Biochemist: The target is a Pseudomonas protein of the nuclear transport factor 2 family: MSQQENTKLALKYMGFLNTGEIDQALALASDDATFWHPLSGAVGKEELRITLKHAFGLMLTINNNVLSTTAEADRVSLELEFKADLSNGRTYENQYHFMFVIKDGKIHSLKEYVDSGPAKAAFF

The starting nanobody, numbered sequentially, is: QVQLVESGGGSVQPGGSLRLSCVVSGYTFNIYAMGWFRQVPGKGLEWVSGIRLRAGNTYYADSVKGRFTISQDNAKNTVYLQMNSLKPEDTAMYYCAAGRQTSWDPEYYRYWGKGTQVTVSS

Structure prediction before any mutation:
Amino acid sequence: MSQQENTKLALKYMGFLNTGEIDQALALASDDATFWHPLSGAVGKEELRITLKHAFGLMLTINNNVLSTTAEADRVSLELEFKADLSNGRTYENQYHFMFVIKDGKIHSLKEYVDSGPAKAAFF
Amino acid sequence: QVQLVESGGGSVQPGGSLRLSCVVSGYTFNIYAMGWFRQVPGKGLEWVSGIRLRAGNTYYADSVKGRFTISQDNAKNTVYLQMNSLKPEDTAMYYCAAGRQTSWDPEYYRYWGKGTQVTVSS
């Protein structure tokens, strides 16, 4: 796939997350995809499904604001701001860098670089 | 043009149950969330419950958790609020609202029904 097509796939993933549609987001990843987060390390697709459904189930609102994209070869980087009002009355805000590796039109791996302090306080 | 019509209100004794319905008609392309609000005369709107129509997540104010259940029937373009274990404090005009996101803040909702009265009295 072209770098432009890879970028569209990454943005489609973020779009499904922005509506809380976790199963649709993960359908964009290969069955053997790996997902890295500073609090969990590398996990598979099914462990991520459980984690995302829990976290996004706490979010009354969900706002992803993609600030920039960069693509080279099979890699796509996204910078974004994230804001969610949580069902317990608190607001979660953070800034993210997502590094996608895309192979054969599917997300092969995703690394989620984020300040883990606020994430741990909100979801862990 | 979007219209929301509530029904199912009425009078019940404490401990009773009611099911409110909200039927949505018109152009619903930009509707991703619905909620229930209630208002006692002389007081502001109070958020009761919300649902994400596509994702299915449901949310409740602390005052109604465990007693009220919000649900949807997409085939009928209808959202329900099952209200169990009703208390006199639940007496209010109940409004359904529709918008892009669930929220406690009524300003997030573009479309509103005209309301249905719920009265809980011994």

Structural biologist: All the structures and effects here are computed predictions, with no binding measurements behind them.

Biochemist: The first candidate is Y59→F, in the binder's CDR2. What happens?

Structural biologist: It is predicted to strengthen binding and becomes the running best. The ring still lies against target M59 and L60 and adds G57. Its hydrogen bond to the M59 backbone goes, as does binder R52's to L60, so better packing may outweigh those losses.

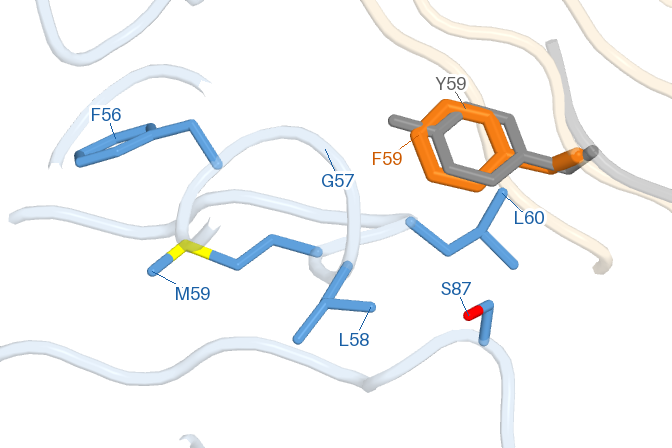
Y59→F, with the old side chain gray, the new one orange, and target residues including G57, M59 and L60 blue. These views use one predicted model apiece and draw its polar contacts as dashes; some don't hold up in repeat predictions, and the text doesn't count them.

Biochemist: What about R52→I, in the same loop?

Structural biologist: Predicted binding weakens greatly. Arginine hydrogen-bonds to the backbone of target F56 and M59 and rests against I62. Isoleucine's side chain cannot make such bonds, and the binder has no reliable placement.

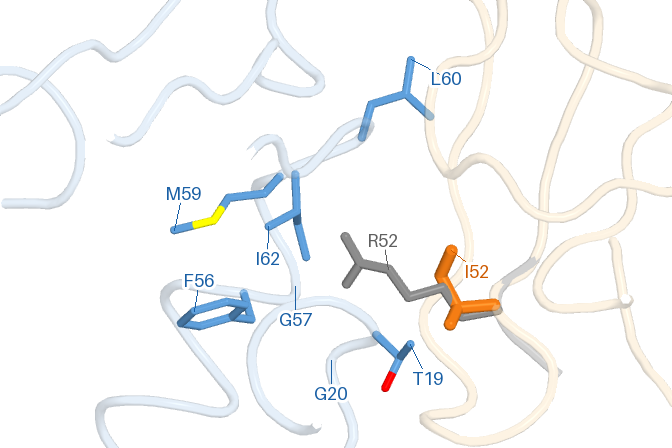
R52→I overlaid on the earlier pose, near target F56, M59 and I62.

Biochemist: And R54→Y, also in CDR2?

Structural biologist: That is predicted to be strongly deleterious. Either side chain touches target E21, but binder Y32 loses its contact with target T19. A positive charge probably suits the acidic E21 better than a neutral ring.

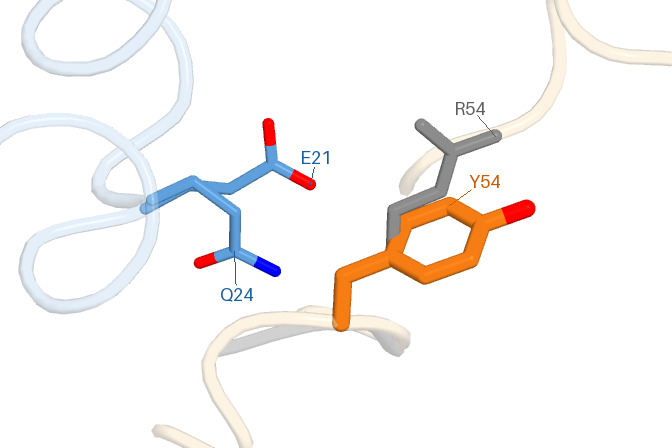
R54→Y beside target E21 and Q24.

Biochemist: Next door, how does A55→M fare?

Structural biologist: It is predicted to weaken binding sharply. Alanine sits against target G20, whereas methionine leaves the complex uncertain. A close approach to glycine may leave little room for a long side chain.

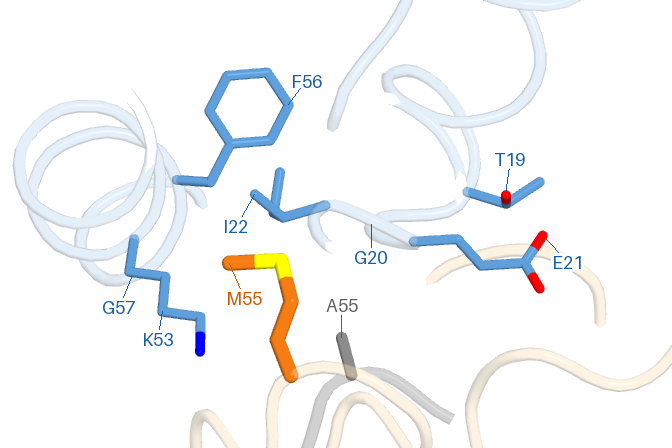
A55→M with target T19, G20, E21 and F56.

Biochemist: What does A55→N do?

Structural biologist: This too is predicted to be highly deleterious, with no dependable binding geometry. Asparagine is shorter and polar, so the shared problem beside target G20 is plausibly size.

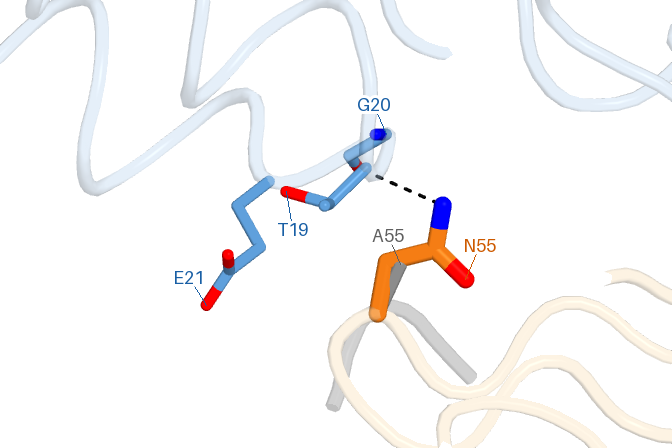
A55→N near target T19, G20 and E21.

Biochemist: In CDR3, what comes of T102→Y?

Structural biologist: Much weaker binding is predicted. Threonine hydrogen-bonds to the backbone of target L60. With tyrosine the binder cannot be placed confidently, perhaps because the large ring cannot fit so near the target's main chain.

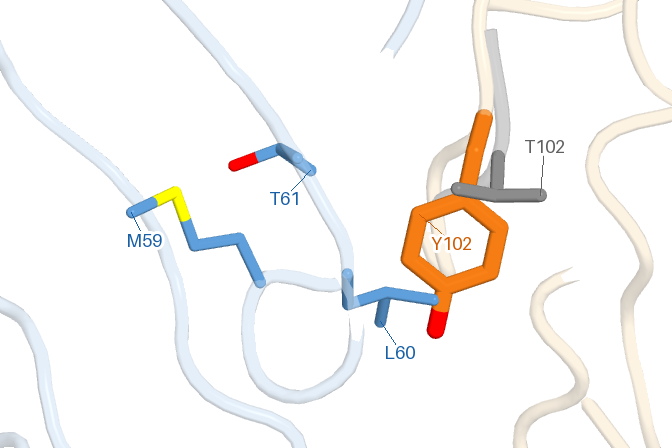
T102→Y overlaid on the earlier pose, by target M59, L60 and T61.

Biochemist: And Y108→S, further along CDR3?

Structural biologist: It is predicted to be severely deleterious, leaving the docking uncertain. The tyrosine only grazes target N63, so its contacts do not explain so large an effect.

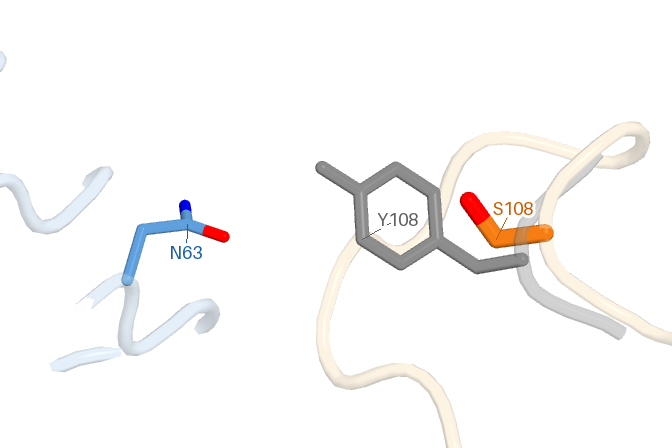
Y108→S overlaid on the earlier pose, with target N63.

Biochemist: Back in CDR2, what about R52→S?

Structural biologist: Predicted binding falls steeply, and no convincing arrangement emerges. Serine can donate a hydrogen bond, but is probably too short to bridge target F56 and M59 as arginine does.

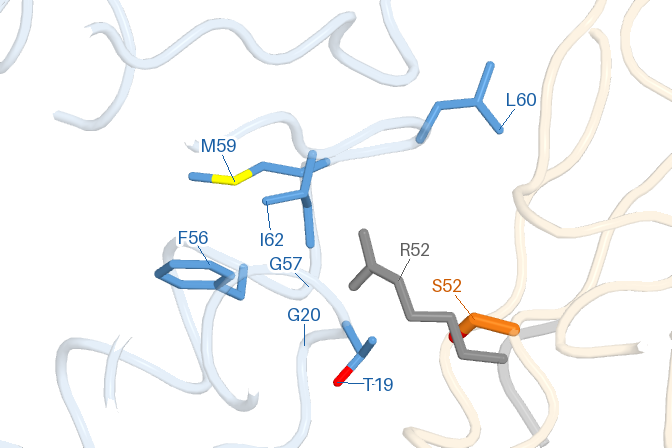
R52→S with target F56, M59 and I62.

Biochemist: How does Y32→P, in CDR1, compare?

Structural biologist: It is predicted to be neutral and is not carried forward. Proline gives up tyrosine's contact with target T19. Meanwhile binder R52 regains its bond to the target's L60 backbone, and binder Q101 and W104 pick up target T61 and G89, respectively. These shifts may cancel out.

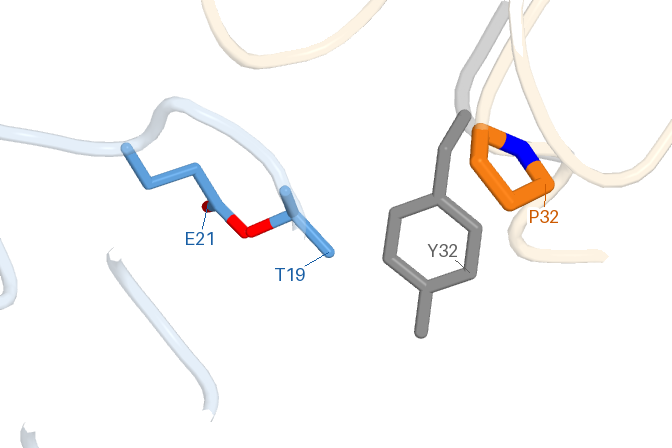
Y32→P near target T19 and E21.

Biochemist: What happens with T102→M in CDR3?

Structural biologist: The change is predicted to weaken binding greatly. Methionine lies against target L60 and makes a backbone hydrogen bond with T61, while binder R52 gains a bond to target L60 and binder F59 reaches target S87. Yet threonine's bond to the L60 backbone is gone, and it may matter more than all these additions.

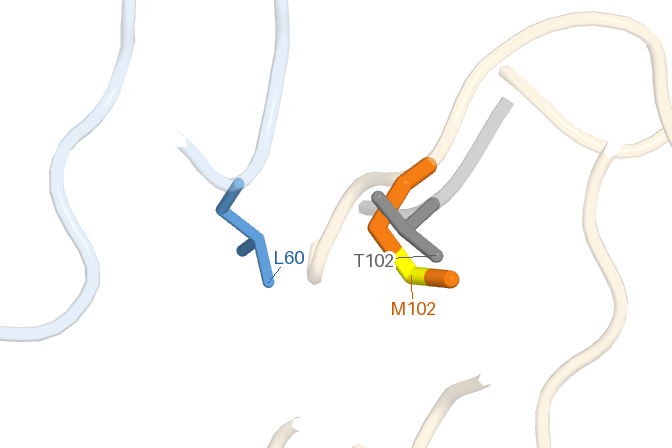
T102→M beside target L60.

Biochemist: And N57→G, in CDR2?

Structural biologist: A strongly deleterious effect is predicted, without a trustworthy pose. Asparagine only brushes target K53, F56 and G57, which explains little. Glycine might make the loop too flexible.

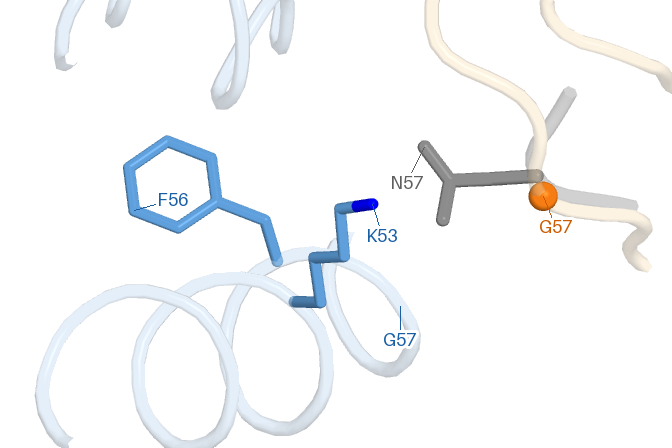
N57→G with target K53, F56 and G57.

Biochemist: What about A55→T?

Structural biologist: It is predicted to weaken binding drastically, and the binder's position becomes unclear. Three chemically different replacements, all larger than alanine, now suggest a tight space against target G20.

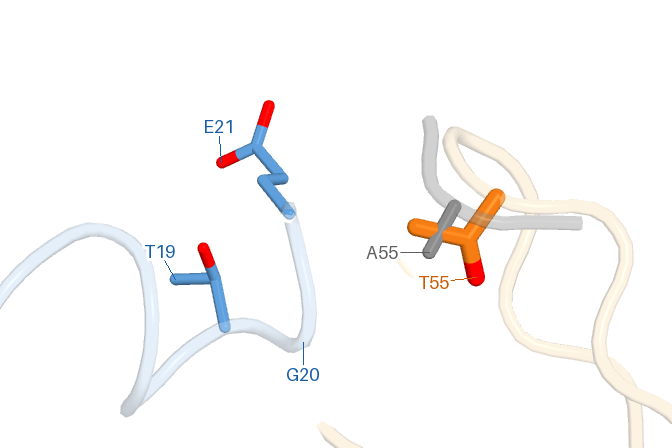
A55→T beside target T19, G20 and E21.

Biochemist: How does the R52→V candidate do?

Structural biologist: Far weaker binding is expected, with no well-defined complex. Like isoleucine, valine is branched and nonpolar, offering no side-chain donors to the backbone of target F56 and M59.

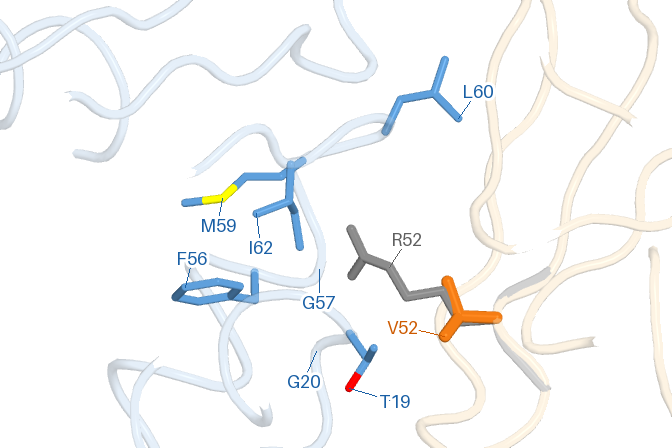
R52→V overlaid on the earlier pose, near target F56, M59 and I62.

Biochemist: And Y108→N in CDR3?

Structural biologist: That is predicted to be very deleterious, again with uncertain docking. The faint contact with target N63 cannot account for it. Since both small polar replacements fare badly, the ring may support the shape of CDR3.

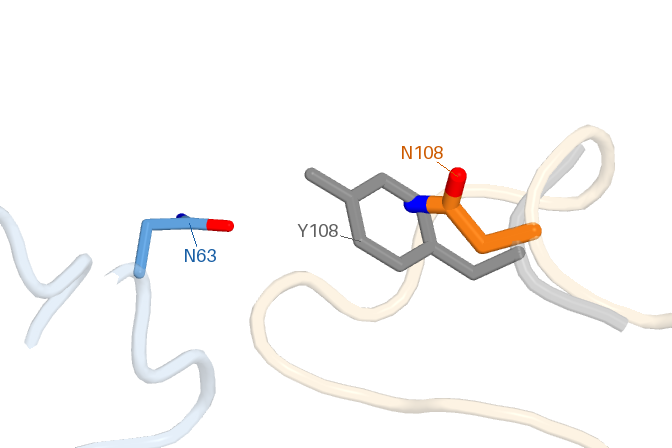
Y108→N overlaid on the earlier pose, beside target N63.

Biochemist: What follows from F59→Q in CDR2?

Structural biologist: Predicted binding weakens severely, and the binder has no clear placement. Flexible, polar glutamine probably cannot replace the flat surface that phenylalanine presents to target G57, M59 and L60.

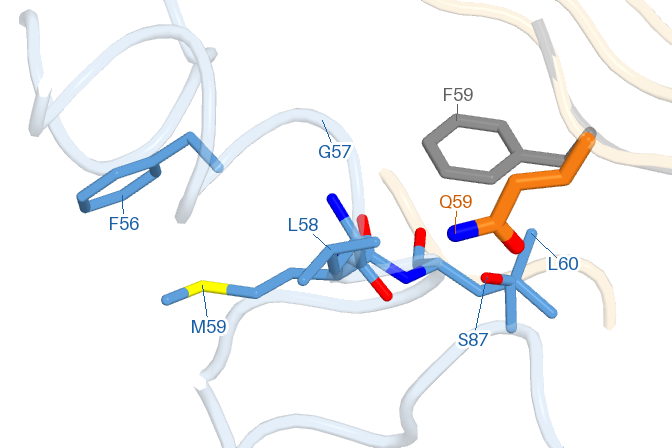
F59→Q overlaid on the earlier pose, with target G57, M59 and L60.

Biochemist: What does R52→K give?

Structural biologist: It is predicted to be highly deleterious, with no reliable pose. Lysine keeps the charge, so charge alone seems insufficient. Arginine's broad guanidinium group is probably needed to bond with the backbone of target F56 and M59 at once.

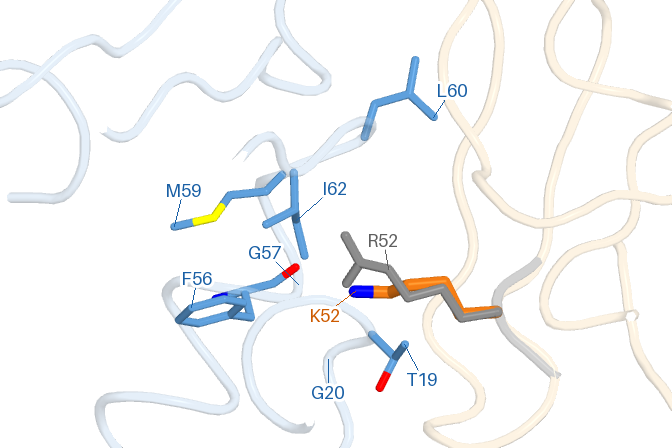
R52→K overlaid on the earlier pose, by target F56, M59 and I62.

Biochemist: And W104→R, in CDR3?

Structural biologist: This is predicted to be beneficial and becomes the running best. Arginine keeps tryptophan's packing against target L60 and adds hydrogen bonds to the backbone of L86 and S87, in a target loop. Its long stem and polar tip appear to suit both jobs. Elsewhere, binder R52 trades contact with target I62 for a bond to the L60 backbone, while target T61 gains a backbone hydrogen bond with binder T102 and packing from binder Y108.

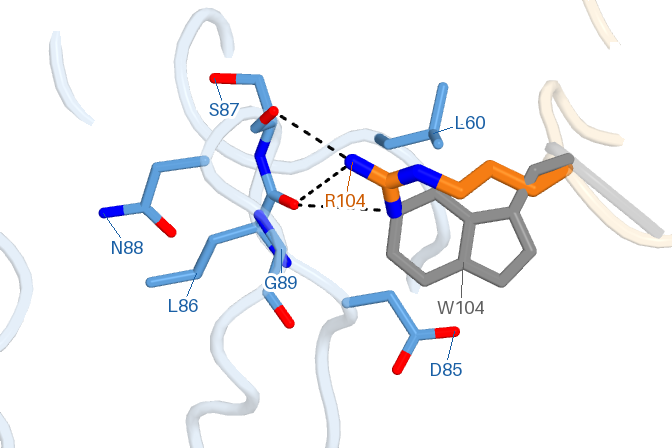
W104→R with target L60, L86 and S87.

Biochemist: Which design is best overall?

Structural biologist: The one carrying Y59→F and W104→R. It is predicted to bind far better than the start, with moderate confidence in the interface. Its sequence is: QVQLVESGGGSVQPGGSLRLSCVVSGYTFNIYAMGWFRQVPGKGLEWVSGIRLRAGNTFYADSVKGRFTISQDNAKNTVYLQMNSLKPEDTAMYYCAAGRQTSRDPEYYRYWGKGTQVTVSS

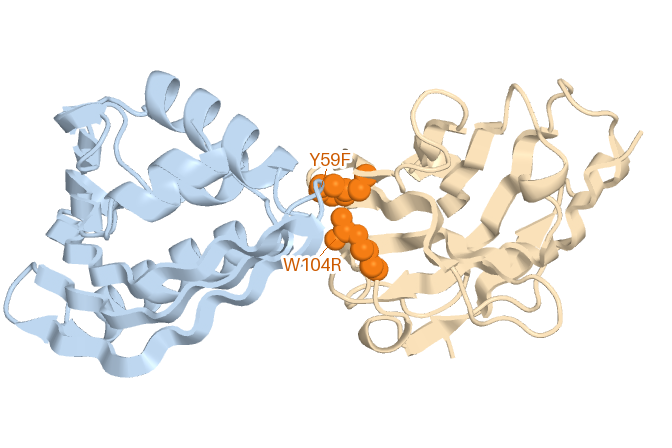
The final complex, with the target pale blue, the binder pale orange and the changed side chains as orange spheres.

Biochemist: So what does this target want from a binder?

Structural biologist: The predictions favor packing around target L60, supplied by binder W47, F59, T102 and R104, together with hydrogen bonds to the target's backbone. On the binder, that means arginine at 52 for target F56, M59 and L60, threonine at 102 for L60, and arginine at 104 for L86 and S87. Binder Q101 also bonds to the backbone of target I62, though neither it nor W47 is varied here.

They also favor phenylalanine at binder position 59, a small alanine at 55 against target G20, and arginine at 54, which forms a salt bridge with target E21 in the final model. They argue against enlarging 55 or 102, replacing R52 even with lysine, putting tyrosine at 54, or removing the ring at 59. Binder N57 and Y108 look worth keeping too, since a light contact does not make a residue dispensable.